Shaping a minibinder for aminoglycoside-2''-adenylyltransferase

A phenylalanine near the end of the target chain touches all three helices of the starting design, a 78-residue minibinder. The target is aminoglycoside-2''-adenylyltransferase from Bacillales, and the site mixes hydrophobic and charged side chains. Every structure and every shift in binding described here comes from computation, not measurement.

Target sequence: MKKLISQAYTLLNEHGFDWSICGGAAIDLYLGRQTRIHKDLDIAVFWEDRNLIIDLMLSSGWRVLQACGGGVVHELNKKQDEKFEKRNLFCFTVNEHRVKLEAIGQDKYRFGLEKVEQQYFTYVEFLFNERNYGNFFLLGETKIKRELKKSILSSSDGVPYLAPEIVLFYKSSYLDGSDADYHNQDFDSALKCFSL

Starting binder: KIFRFLRRFLKFLAELAKSDNEEFRELAERAYDRLESSFEEVAEIGDPEERKAYVKELIEEFLDALYELRQVKAKQRR

Folding the sequences together gives this model.
Amino acid sequence: MKKLISQAYTLLNEHGFDWSICGGAAIDLYLGRQTRIHKDLDIAVFWEDRNLIIDLMLSSGWRVLQACGGGVVHELNKKQDEKFEKRNLFCFTVNEHRVKLEAIGQDKYRFGLEKVEQQYFTYVEFLFNERNYGNFFLLGETKIKRELKKSILSSSDGVPYLAPEIVLFYKSSYLDGSDADYHNQDFDSALKCFSL
Amino acid sequence: KIFRFLRRFLKFLAELAKSDNEEFRELAERAYDRLESSFEEVAEIGDPEERKAYVKELIEEFLDALYELRQVKAKQRR
């Protein structure tokens, strides 16, 4: 995981948009240790920066696919195609062999990802968040508000990551799902951020 | 759904309230009492929009409590 984060930092840093490590990897950064084997790297970004992110990834030779729901993705070939709902991006290179795409027409695919450990930074998910007037808004209908300055932390190496309380809240939404075992483990790991 | 999440935190906060660290214990106790009382308060709210607003504020207060707990933890390293 540390090598993947370093490679992501090299690609994403200083391109005019803010980004942060999220999910279980963010908990690892806060605790200063690896709590489990993480198979993927998730990056929190802001919706206002979507065009900068798409342009960077395409110009870097990555494919950019936006979630459509129901396991379907739509491939974006230029930033003007990104005028879809505020949904995650899945980005990967030609060297990423875990991604499975089944064409269903009109630049849409049924998306699959083989659940094995990522060896190189060849796949990333961008999770869009919102911010406004110094506030960070958590995903969801309720628009739960946090001060932006309390929402993003920095590691000793300067890697930005989401605050543990935000990660904990996100994990609470997935405790009953198909990946519940990983989310419950991450939830318990996140609780360690708040105990002595 | 959201209250299942919050009930899990009640148990966690009760464990933190056993701490020998006074500042940490007081924060955990305050958060516990606030959260426990919220179940009665929310049950008395009939209007769905008012209930939604109450739950939003409760979660924001709870996230602030978590922030404060980890700040106290950070001070213990000094």

Each candidate alters the best design so far, initially the starting binder, and its changes are dropped unless stated otherwise.

1. What happens when binder Arg70 goes to Val and Gln76 to Thr, both in helix 3? Result: The candidate is predicted to bind far worse. Val70 still touches target Tyr30, Pro164 and Phe194 but cannot replace arginine's salt bridge to Glu165. Thr76 lets go of target Leu196, and the binder shifts, so either loss may contribute.

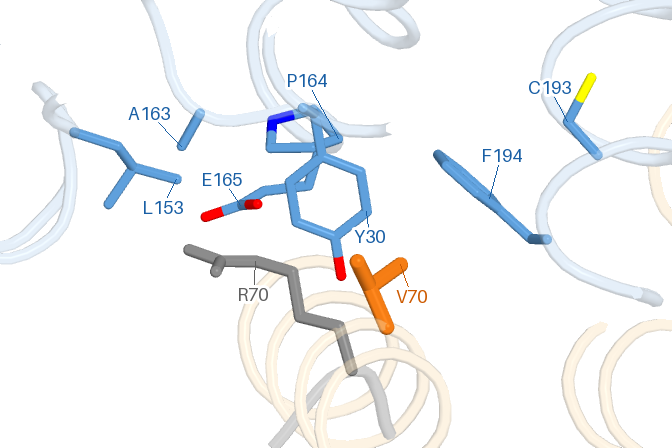
Arg70 to Val near target Tyr30, Glu165 and Phe194, with the old side chain gray, the new one orange and target residues blue. The close-ups each come from a single predicted structure, whose polar contacts are dashed; only those that persist from model to model count as bonds in the text.

2. What about Lys1 to Gly at the binder's tip and Lys73 to Arg in helix 3? Result: This pair is predicted to improve binding, and both changes carry forward. Arg73 keeps lysine's hydrogen bonds to the target backbone at Lys192 and Ser195 and also meets Cys193 and Phe194. Position 1 has no stable contact either way, which suggests, without proving, that arginine supplies the gain.

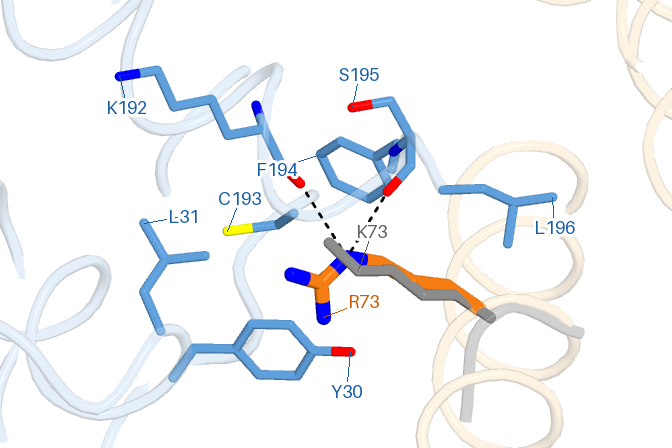
Lys73 to Arg beside target Lys192 through Leu196.

3. How does the binder take Phe12 to Leu in helix 1 and Leu63 to Glu in helix 3? Result: Affinity is expected to fall sharply, and the binder cannot be placed reliably. Phe12 normally rests on target Leu191 and Phe194, and Leu63 on target Arg146 and Glu165. Lost aromatic bulk and repulsion from Glu165 are plausible causes.

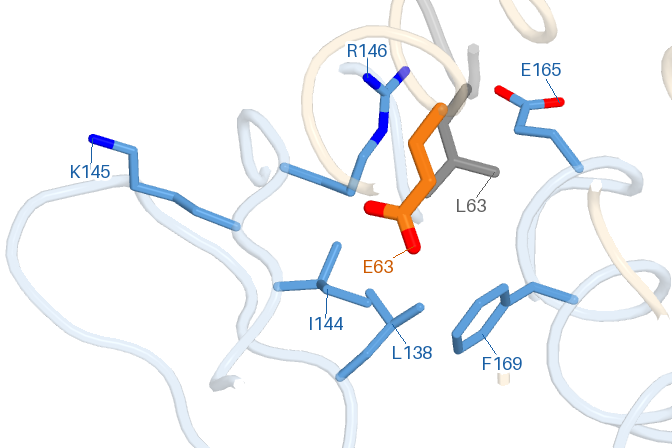
Leu63 to Glu, laid onto the earlier design's pose, near target Arg146 and Glu165.

4. What if Phe24 in helix 2 and Leu63 both go to Trp? Result: The changes are expected to hurt badly. Trp24 keeps phenylalanine's target partners, Phe194 through Leu196, while Trp63 reaches further, onto target Leu138, Ile144 and Phe169. However, binder Phe5 loses target Phe169, and binder Arg70 nears the like charge of target Arg146. The added bulk may disturb the surrounding fit.

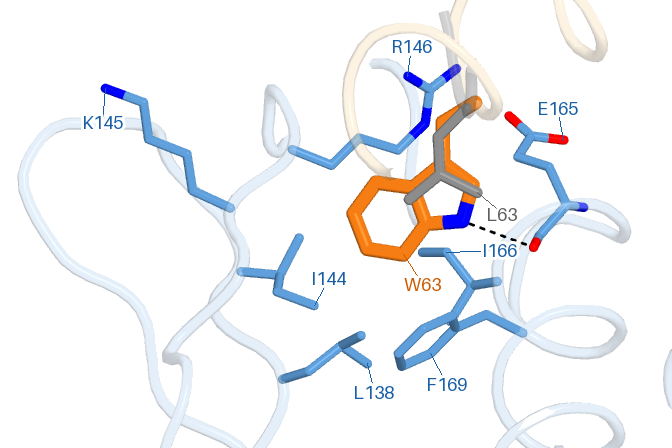
Leu63 to Trp among target Ile144, Arg146, Glu165 and Phe169.

5. How do Lys52 to Tyr and Asp64 to Ser fare in helix 3? Result: They are predicted to impair binding severely, leaving no trustworthy model of the complex. Lys52 only grazes target Glu141, whereas Asp64 forms a salt bridge with target Arg146. Neutral serine cannot supply that charge, which seems the likelier explanation.

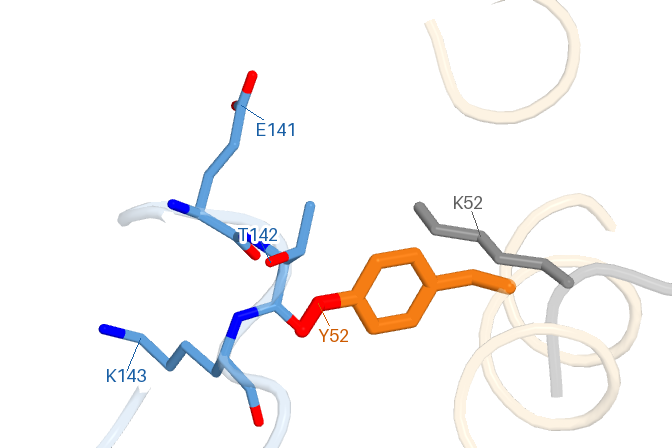
Lys52 to Tyr near target Glu141, Thr142 and Lys143.

6. What follows from Arg8 to Asn in helix 1, with Arg73 back to Lys? Result: Predicted binding is much worse. Shorter, uncharged Asn8 gives up a salt bridge to target Asp188 and a hydrogen bond to Asn184, and only brushes Phe187. Lys73 here retains arginine's contacts, so suspicion falls mainly on position 8.

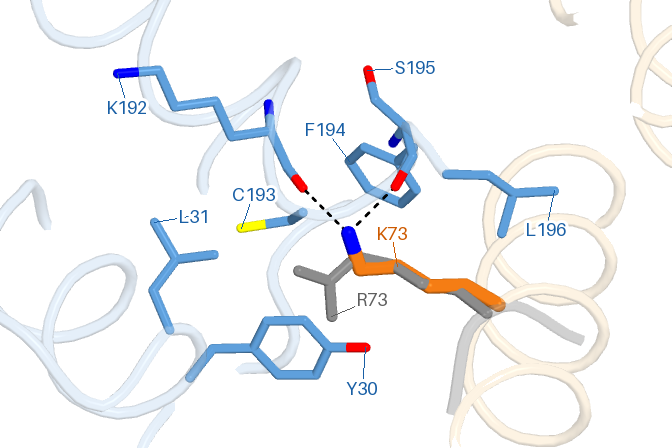
Arg73 to Lys beside target Lys192 and Ser195.

7. Suppose Ile59 and Arg70, in helix 3, both go to Phe? Result: This is expected to reduce affinity greatly. Phe59 lies against target Ile144 and Phe169, as isoleucine does. Phe70 sits among target Tyr30, Pro164 and Phe194 but forms no salt bridge with Glu165, suggesting that hydrophobic contact cannot replace the charge pair.

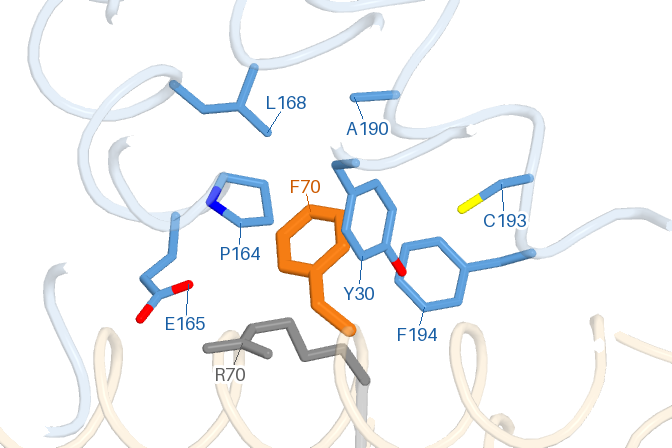
Arg70 to Phe among target Tyr30, Pro164, Glu165 and Phe194.

8. What comes of Ile2 to Arg in helix 1 and Leu69 to Glu in helix 3? Result: The candidate is predicted to bind far worse. The old residues skim target Phe169 and Phe194, respectively. Arg2 finds no lasting partner, while Glu69 presses against Phe194, probably a poor setting for a charge. The binder shifts, and its Phe5 loses target Ser172 and Phe187.

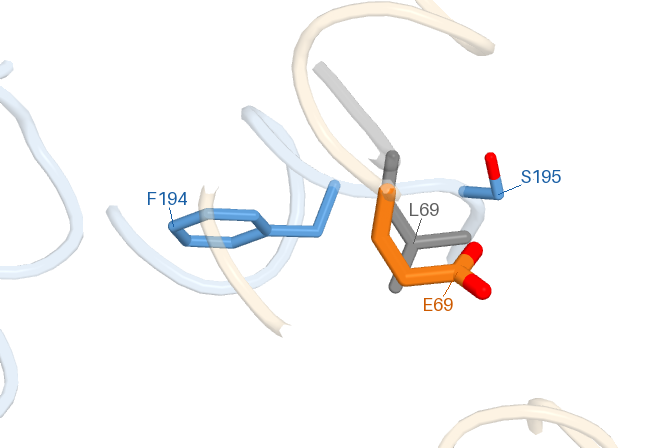
Leu69 to Glu beside target Phe194 and Ser195.

9. How about Leu16 to Ser in helix 1 and Lys56 to Arg in helix 3? Result: Predicted binding is essentially unchanged, so neither is kept. Ser16 loses leucine's contact with target Ser195. Where lysine simply touches target Thr142, Arg56 hydrogen-bonds to its backbone and lies along Lys143 and Ile144. The effects may cancel, or both may be small.

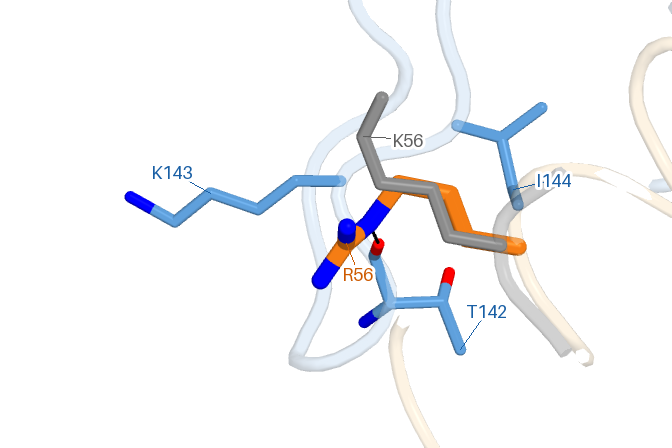
Lys56 to Arg beside target Thr142, Lys143 and Ile144.

10. What do Lys52 to Ser and Arg73 to Glu do? Result: They are expected to hurt. Ser52 forfeits only a faint touch on target Glu141. Glu73 loses the hydrogen bonds to the target backbone at Lys192 and Ser195, probably because glutamate, unlike lysine or arginine, cannot donate them.

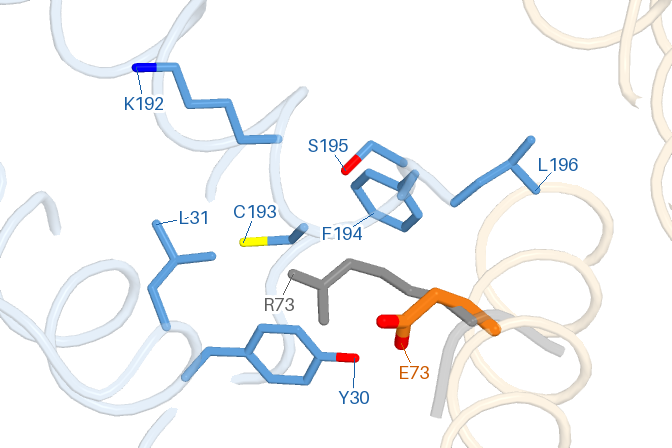
Arg73 to Glu near target Lys192, Cys193 and Ser195.

11. Where do Phe24 to Val and Arg70 to Leu lead? Result: A large drop in affinity is predicted. Small Val24 no longer reaches target Phe194, Ser195 or Leu196. Leu70 stays against target Tyr30, Pro164 and Phe194 but lacks the Glu165 salt bridge. Both losses could matter.

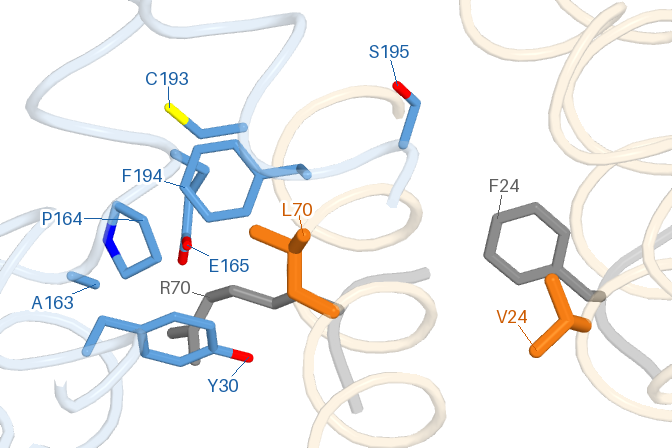
Arg70 to Leu and Phe24 to Val with target Tyr30, Glu165 and Phe194.

12. What happens with Phe9 to Leu in helix 1 and Ala43 to Lys in helix 2? Result: The pair is expected to enhance affinity and joins the best design so far. Leu9 gives up phenylalanine's contacts with target Leu168 and Leu191, and position 43 has no stable contact before or after, so local contacts do not explain the gain. Binder Gly1 and Arg4 gain hydrogen bonds to target Asp176 and Leu175, respectively, hinting that helix 1 settles differently.

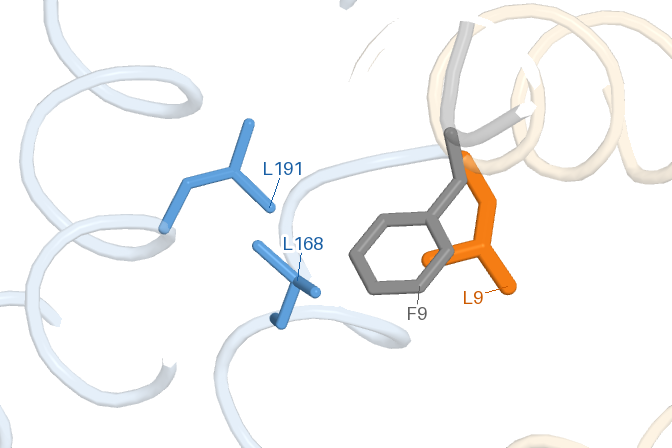
Phe9 to Leu near target Leu168 and Leu191.

13. How does helix 1 respond to Phe5 to Ile and Glu15 to Val? Result: The changes are predicted to impair binding heavily. Phe5 nestles among target Leu168, Phe169, Ser172 and Phe187, whereas Ile5 meets target Leu139 and Thr142 instead. Val15 gains a contact with target Phe187, apparently too little to compensate, and the new hydrogen bonds from binder Gly1 and Arg4 disappear.

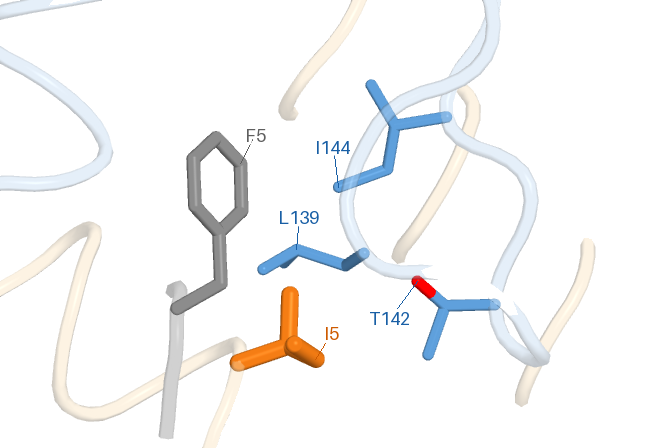
Phe5 to Ile near target Leu139 and Thr142, with the old binder laid onto the new pose.

14. And if Phe5 to Ile comes with Arg70 to Leu? Result: The candidate is predicted to bind much worse. Ile5 again leaves its hydrophobic patch for target Thr142, Leu70 touches target Glu165 without a salt bridge, and the binder moves. This echoes earlier losses at both positions, though their shares cannot be separated.

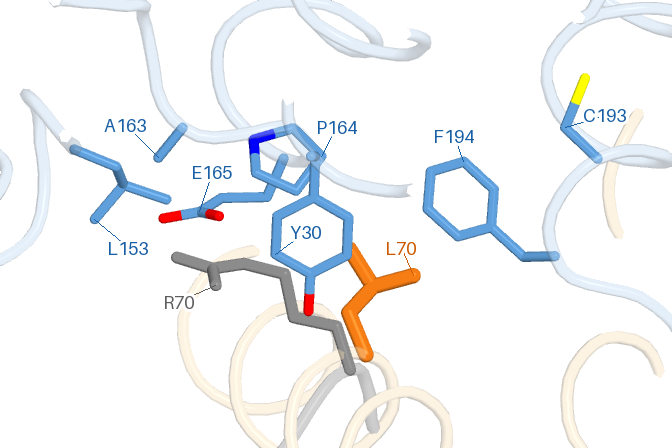
Arg70 to Leu among target Tyr30, Pro164, Glu165 and Phe194.

15. What of Lys11 to Glu in helix 1 and Ser19 to Val in the following loop? Result: They are expected to reduce affinity. Position 11 still has no lasting partner and position 19 still just grazes target Leu196, so their contacts offer no explanation. Binder Arg4, Arg70 and Arg73 lose hydrogen bonding, suggesting an indirect effect.

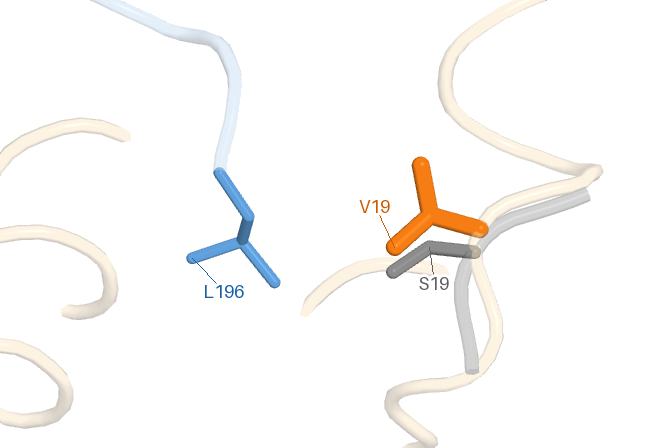
Ser19 to Val beside target Leu196.

16. How do Ile59 to Leu and Tyr67 to Ile fare in helix 3? Result: They are expected to hurt greatly. Leu59 keeps target Phe169 but loses Ile144, while position 67 trades target Lys150 for Glu165. Side-chain shape may matter here, and a nonpolar group is probably a poor neighbor for that glutamate.

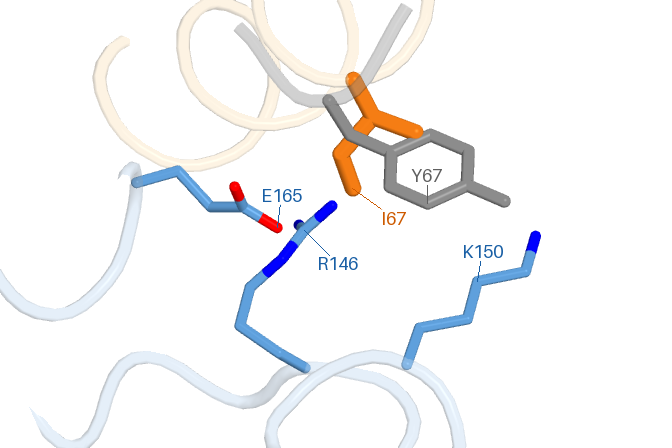
Tyr67 to Ile near target Arg146, Lys150 and Glu165.

The best design overall is candidate 12, carrying Lys1 to Gly, Phe9 to Leu, Ala43 to Lys and Lys73 to Arg. It is predicted to bind better than the start, with a confidently modelled interface.

Final binder: GIFRFLRRLLKFLAELAKSDNEEFRELAERAYDRLESSFEEVKEIGDPEERKAYVKELIEEFLDALYELRQVRAKQRR

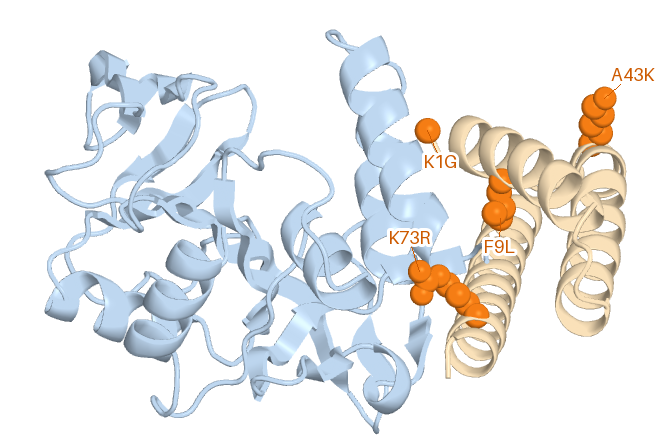
The final complex, with the target pale blue, the binder pale orange and side chains that differ from the start as orange spheres.

What does this target want from a binder? Because the changes come in pairs, individual roles are inferred. The predictions favor phenylalanines on the hydrophobic patches: binder Phe5 against target Phe169 and Phe187, and binder Phe12 and Phe24 around target Phe194. They also favor matched charges, with binder Arg8, Asp64 and Arg70 facing target Asp188, Arg146 and Glu165, respectively. Binder position 73 appears to suit a long hydrogen-bond donor, preferably arginine, while Ile59, Leu63 and Tyr67 complete the helix 3 face.

The predictions argue against shrinking those phenylalanines, neutralizing the salt bridges, placing tryptophan at 63, or putting glutamate at 63, 69 or 73. More contact from a side chain need not mean better predicted binding: the candidate with Trp63 does far worse, while the one with the smaller Leu9 does better.